# Side-chain replacements in a minibinder against RuvA

RuvA is a bacterial protein that recognizes Holliday junctions and helps drive their branch migration. The modelled site was a broad, mostly helical surface mixing hydrophobic and charged residues, with a few strand residues at one edge.

Target sequence: MIASLNGKIALLGADWAVIDVAGVGYKVFLTSAALSQIQNAKEVRLFTHLQVREDALTLFGFTTFEDLSIFETMLGVTGIGAKLALSLLSAFKAEELAAIIATGNEAMLCTVSGIGKKTASRIILELKDKVSRAWAAVPQSLAGTQDAEVLSALAALGYTQAEAARAVVGLPRDTTLSVEEKIRLALAGLGTA

Starting binder, a two-helix design of 63 residues: SEEKSKEIRSIISELQFVNFLTSEIRRIARESGGASEEEVEEVEEYLRRIRERLVERLFRALQ

Backbone model:
Amino acid sequence: MIASLNGKIALLGADWAVIDVAGVGYKVFLTSAALSQIQNAKEVRLFTHLQVREDALTLFGFTTFEDLSIFETMLGVTGIGAKLALSLLSAFKAEELAAIIATGNEAMLCTVSGIGKKTASRIILELKDKVSRAWAAVPQSLAGTQDAEVLSALAALGYTQAEAARAVVGLPRDTTLSVEEKIRLALAGLGTA
Amino acid sequence: SEEKSKEIRSIISELQFVNFLTSEIRRIARESGGASEEEVEEVEEYLRRIRERLVERLFRALQ
Repeated sequence: MIASLNGKIALLGADWAVIDVAGVGYKVFLTSAALSQIQNAKEVRLFTHLQVREDALTLFGFTTFEDLSIFETMLGVTGIGAKLALSLLSAFKAEELAAIIATGNEAMLCTVSGIGKKTASRIILELKDKVSRAWAAVPQSLAGTQDAEVLSALAALGYTQAEAARAVVGLPRDTTLSVEEKIRLALAGLGTA
Repeated sequence: SEEKSKEIRSIISELQFVNFLTSEIRRIARESGGASEEEVEEVEEYLRRIRERLVERLFRALQ
């Protein structure tokens, strides 16, 4: 594992740099933003990810821990490889990615070189699936119901499963309420509305 | 209203994504080993500020 590199910039390419560390030149793939940031520096410290494949060892580098963290999070999503993750980071910050995924904004993803409509659709689907699986506050028996949506909303706000369950149990049994009305009532029951 | 409900669902989806990123930060810090505690805390603070804005938007939409 190579966690970081601290060295001199020996050479710059279109999407990579060679970092000289005590006479060893490490080729490291970078975002366009990182390349712009380091292009006039003599020395640089990069957070790194070492990708190990049967036929290659590849280094990816980041000027901030934020960017490394987003990169590794994206790699954990089925169908998002290192080159695609790097492209996403070149285009979007975390808040922008959240909005793109939440609204299903394929067009915005398609602005990234190498991402077509099919790839954009897949990215949105797989990220939503990954996020949904990580957020396992909703019992499978309630999936797709308004109660499930209310539970998901309360979980997203940081309420415990016990708190969310109590709030949903306290909702009126009348089914004419919208999801937003149920969320308002649940929050009022928790003393936060 | 359908427009209000769509807005609320979108904000909740954004919150879920930010919460997911936040939950990943400490795991990645341990596995990477290249970041100081201060550098990890900077990312946590960044995500927390985003989350706070989303929570504020949600409560306004619920009014």

All structures and outcomes here were computed by prediction, and none was measured in an experiment. Each candidate was made from the best design so far, called the reference, and compared with it.

## Glu39Asp

Glu39Asp, in the binder's second helix, came out behind in the prediction. Like glutamate, the shorter aspartate formed a salt bridge with target Arg45 and lay against Phe47. Binder Lys4 lost contact with target Glu180, but that distant change offered no clear explanation.

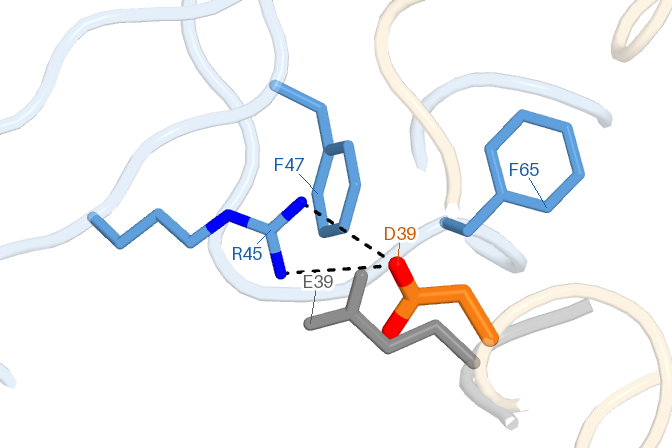
Glu39Asp beside target Arg45, Phe47 and Phe65, with the old side chain gray, the new one orange and target residues blue. Only one of the repeated predictions is pictured each time, with dashes for its possible hydrogen bonds; some don't hold up in repeat predictions, and the text doesn't count them.

## Gln63Glu

With Gln63Glu, the prediction stayed about level. Both versions of the binder's terminal residue only grazed target Arg184, so the added negative charge formed no salt bridge. The starting design remained the reference.

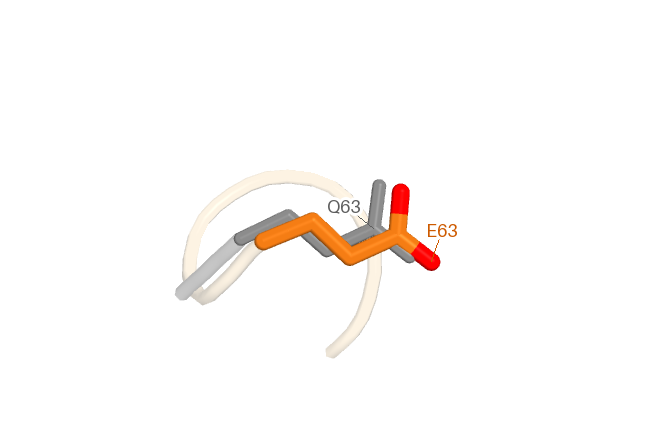
Gln63Glu, with no target residue near enough to be drawn.

## Ser10Glu and Glu14Met

Ser10Glu with Glu14Met came out ahead and became the reference. In the first helix, Glu10 rested against target Ala102 and Thr103, which serine had scarcely reached. Met14 kept the contacts with target Ala98 and Ala99 but gave up Ala102.

An uncharged side chain plausibly suited this alanine patch better than a carboxylate, though neither replacement was tested alone. The gain came despite binder Lys4 leaving target Glu180 and binder Arg9 losing its salt bridge to target Glu149.

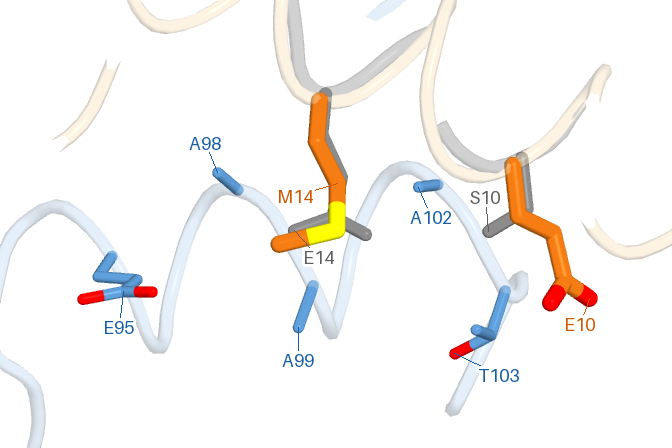
Ser10Glu and Glu14Met with target Glu95, Ala98, Ala99, Ala102 and Thr103.

## Arg9Met and Leu21Arg

The pair Arg9Met and Leu21Arg fell far behind, and the binder could no longer be placed with confidence. In the reference, Arg9 had only brushed target Glu149, while Leu21 sat against Thr73 and Ala94. Burying a charge in leucine's place may have been costly, but there were no reliable new contacts to check.

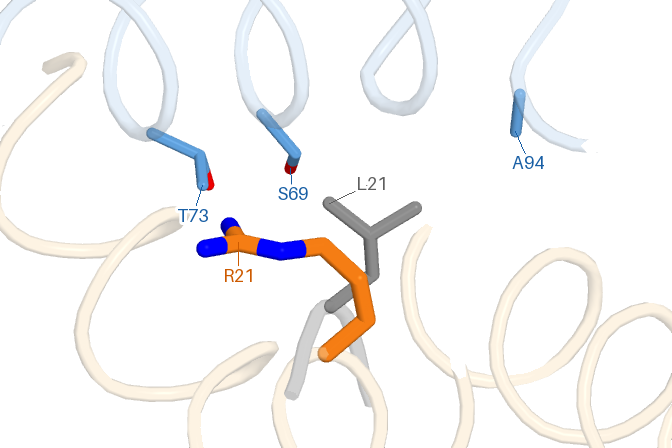
Leu21Arg laid onto the earlier design's pose, near target Ser69, Thr73 and Ala94.

## Gln16Asn

Gln16Asn made little difference to the prediction and was not kept. The shorter amide still skimmed target Val131, Ser152 and Ala156, though no longer Trp135. Binder Arg9 regained its salt bridge and Tyr46 hydrogen-bonded to target Glu66, while binder Phe17 lost target Val131.

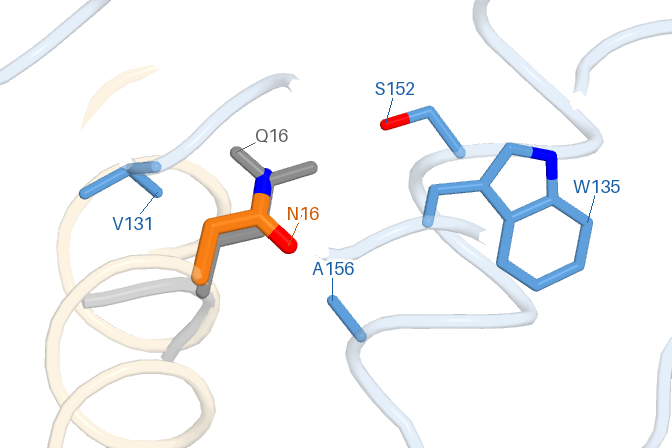
Gln16Asn with target Val131, Trp135, Ser152 and Ala156.

## Glu39Asp and Arg53His

Combining Glu39Asp with Arg53His left the candidate behind the reference. Asp39 again preserved glutamate's contacts. In the second helix, Arg53 had formed a salt bridge with target Glu95, whereas the shorter, mostly neutral histidine made no lasting contact. Since Glu39Asp had already trailed by itself, the setback could not be assigned to that lost bridge.

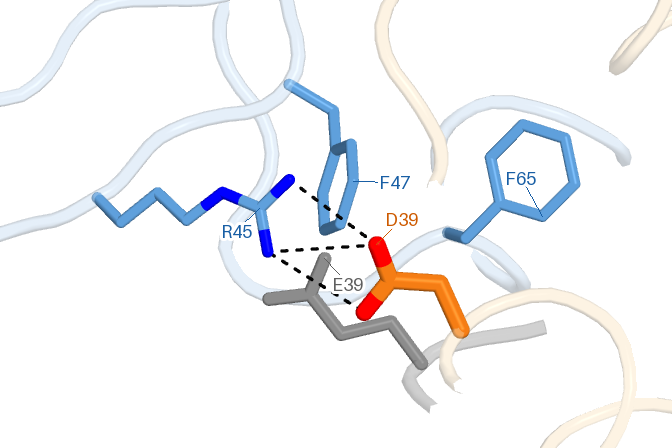
Glu39Asp with target Arg45, Phe47 and Phe65.

## Arg51Met and Leu62Ser

Arg51Met and Leu62Ser together came out behind. Arg51 had hydrogen-bonded to the backbone of target Ala156 and Leu157, which methionine's side chain cannot do. Leu62 had leaned on target Ile183, with a backbone hydrogen bond to Arg184. Neither new residue held a steady contact, and binder Ile12, Asn19 and Leu58 also lost contacts nearby, suggesting that this whole region had loosened.

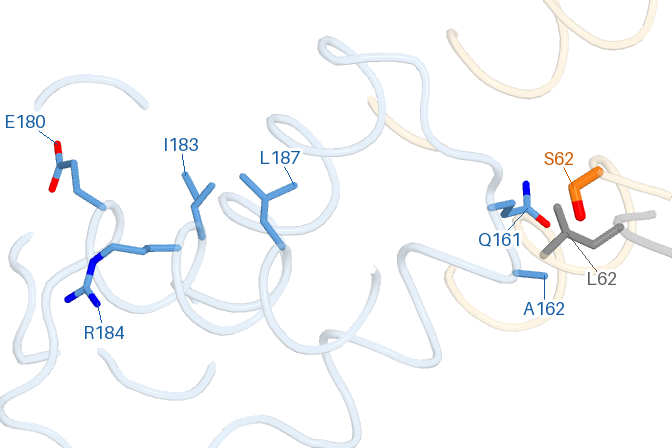
Leu62Ser with target residues including Glu180, Ile183, Arg184 and Leu187.

## Met14Leu and Gly33Val

The candidate carrying Met14Leu and Gly33Val finished far behind. Leu14 retained target Ala98 and Ala99 and added Ala102, while Val33 lost glycine's faint touch on target Ala3. These small shifts did not explain so large a drop. Gly33 lay in the loop between the helices, where a branched valine might strain the turn, but its effect was not isolated.

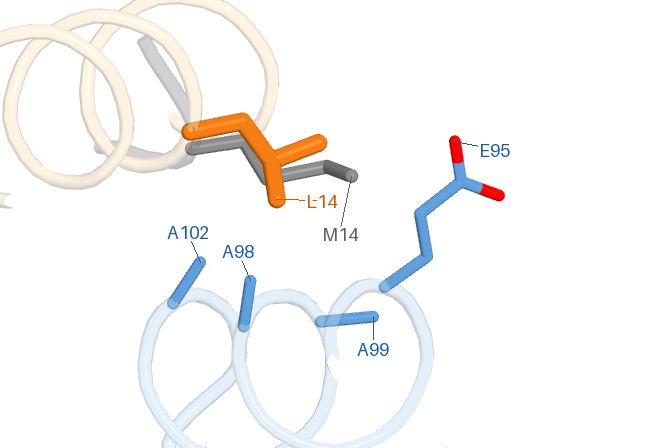
Met14Leu with target Glu95, Ala98, Ala99 and Ala102.

## Ile25Val and Ser32His

Ile25Val with Ser32His moved ahead in the prediction, and both were carried forward. Position 25 stayed in light contact with target Phe65 and Ser69. At the end of the first helix, Ser32 had hardly reached target Ala3 and Leu68; His32 settled against both and hydrogen-bonded to the backbone of Ala3 and Thr48. A ring offering both surface and polar atoms seemed to suit this edge, although the gain belonged to the pair.

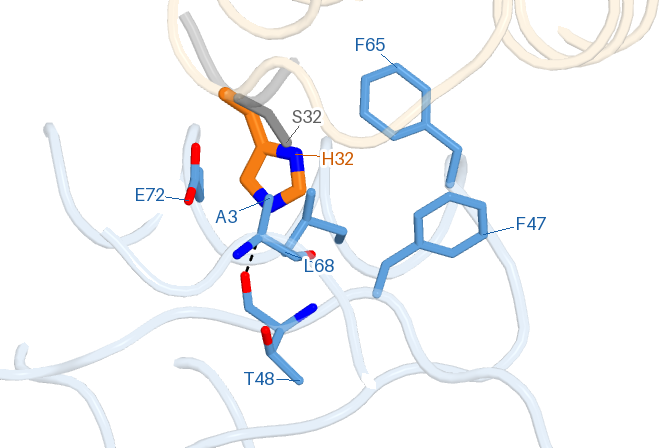
Ser32His with target residues including Ala3, Thr48 and Leu68.

## Leu21Lys and Arg51Trp

Leu21Lys plus Arg51Trp came out far behind, with no trustworthy placement of the binder. Lysine brought a charge where leucine had lightly touched target Thr73 and Ala94. Tryptophan put a bulky ring where arginine had bonded to the backbone of target Ala156 and Leu157. Either could have been responsible.

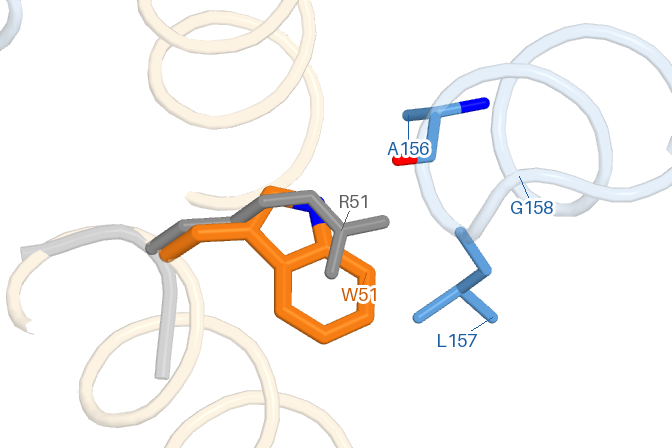
Arg51Trp laid onto the earlier design's pose, beside target Ala156, Leu157 and Gly158.

## Met14His

On its own, Met14His fell behind the reference. Histidine covered target Ala98 and Ala99 and added Ala102, while binder Phe17 traded target Leu97 for Ile101. The alanine patch may have preferred a flexible, nonpolar chain to a polar ring. Glutamate, leucine and histidine all reached Ala102, yet each belonged to a design that trailed its methionine counterpart.

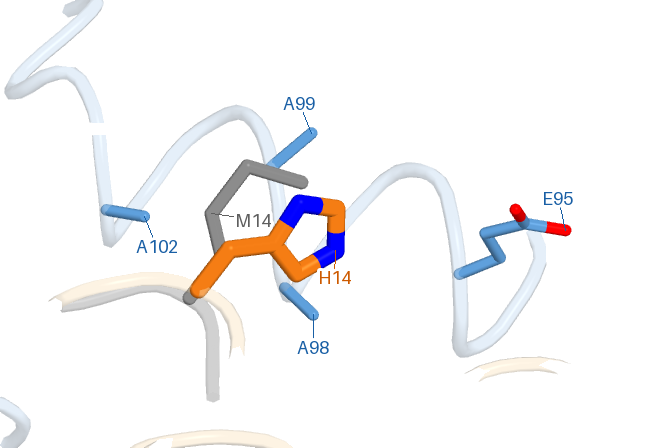
Met14His with target Glu95, Ala98, Ala99 and Ala102.

## Ile12Thr

Ile12Thr came out roughly even, leaving the reference unchanged. Threonine kept isoleucine's contact with target Ala153 and added Ser152. This first-helix position apparently tolerated a smaller, more polar branched side chain.

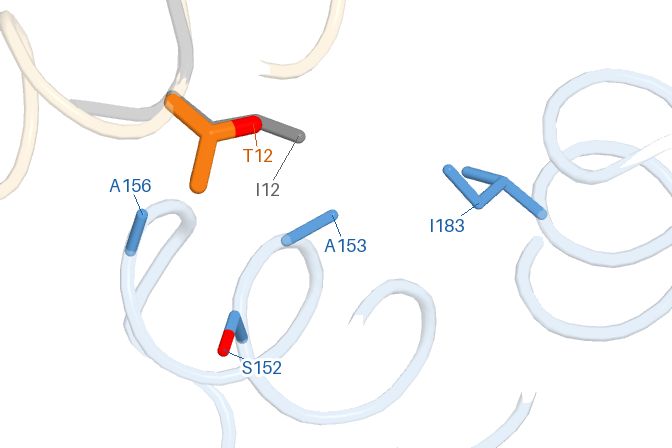
Ile12Thr with target Ser152, Ala153, Ala156 and Ile183.

## Leu47His

Leu47His pulled ahead and became the reference. In the second helix, leucine had only grazed target Ala94, whereas histidine lay against target Glu66 and hydrogen-bonded to it. A ring able to donate a hydrogen bond was a plausible partner for that carboxylate. Binder Phe17 also gained target Ile101 and Leu127, though binder Arg51 lost its bond to target Leu157.

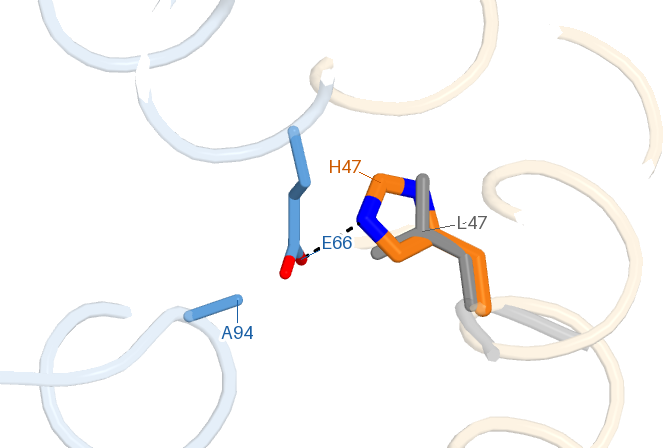
Leu47His with target Glu66 and Ala94.

## His47Thr

His47Thr dropped far behind in the prediction. Threonine, polar but short, made no consistent target contact, so both interactions with Glu66 disappeared. Binder Phe17 lost target Ile101 and Leu127 again, and binder Glu24 lost a hydrogen bond to target Thr73. Together with the leucine result, this suggested that position 47 needed reach as well as polarity.

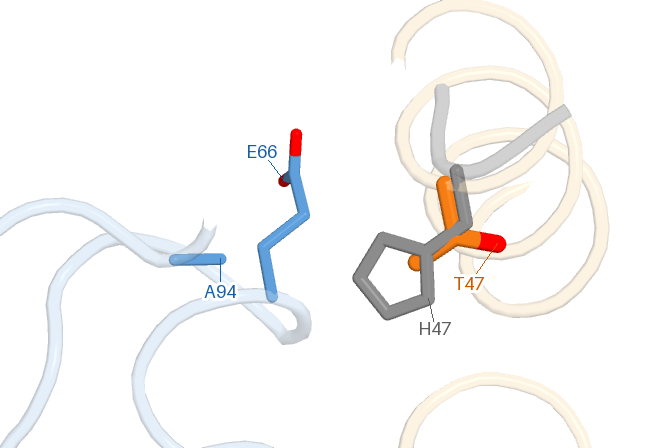
His47Thr with target Glu66 and Ala94.

## Ser5Arg and Val43Ala

Ser5Arg with Val43Ala ended about level and was not adopted. Arg5 lost serine's hydrogen bonds to target Glu180, merely skimming it and Ser178. Ala43 retained valine's contacts with target Phe65 and Glu66. Binder His47 lost its hydrogen bond to Glu66 but still lay against it and gained target Ile70, hinting that the ring's fit mattered beyond that one bond.

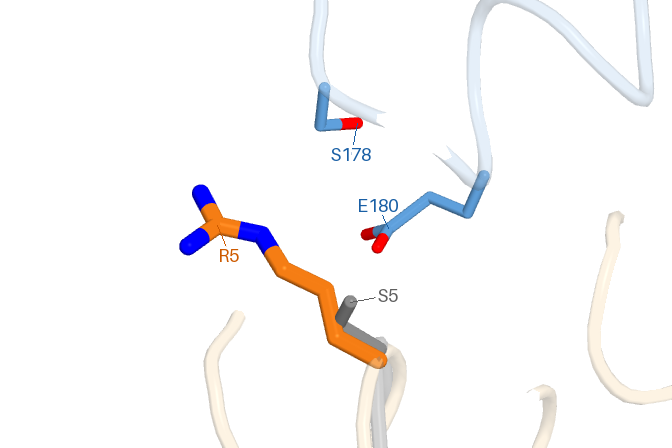
Ser5Arg with target Ser178 and Glu180.

## The best design

The best design carried Ser10Glu, Glu14Met, Ile25Val, Ser32His and Leu47His. It came out far ahead of the start, with a confidently predicted interface.

Final sequence: SEEKSKEIREIISMLQFVNFLTSEVRRIAREHGGASEEEVEEVEEYHRRIRERLVERLFRALQ

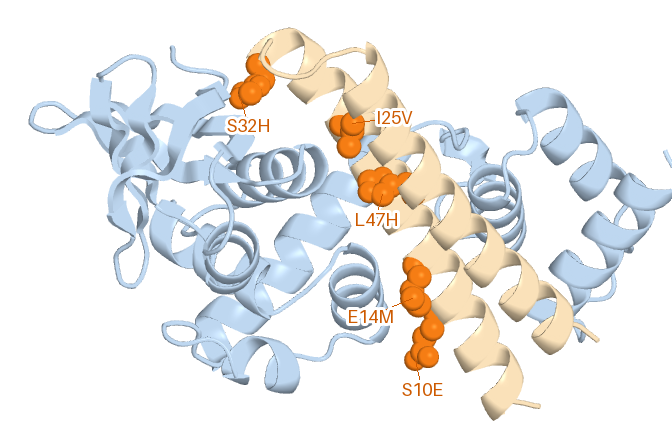
The final complex, with the target pale blue, the binder pale orange and side chains that differ from the start as orange spheres.

## What the predictions favored against RuvA

The modelled interface rested on hydrophobic side chains that were never varied. Binder Phe17 and Phe20 covered the surface around target Leu97 and Val131; Ile28, Ala29 and Val40 gathered around target Phe65; and Val55, Leu58 and Phe59 met target Leu157 and Leu187.

Among the tested positions, the predictions most clearly favored histidine at binder position 47 against target Glu66, flexible methionine at 14 over the alanine patch, and glutamate over aspartate at 39 beside target Arg45. Glu10 and His32 were favored as members of pairs, with His32 engaging exposed target backbone. Positions 5, 12, 16, 43 and 63 tolerated the replacements tried.

The predictions argued against threonine at 47 and histidine at 14. Less certainly, because these changes came in pairs, they discouraged a positive charge at 21, valine in place of Gly33, and giving up Arg51's backbone hydrogen bonds, Arg53's salt bridge or Leu62's hydrophobic bulk.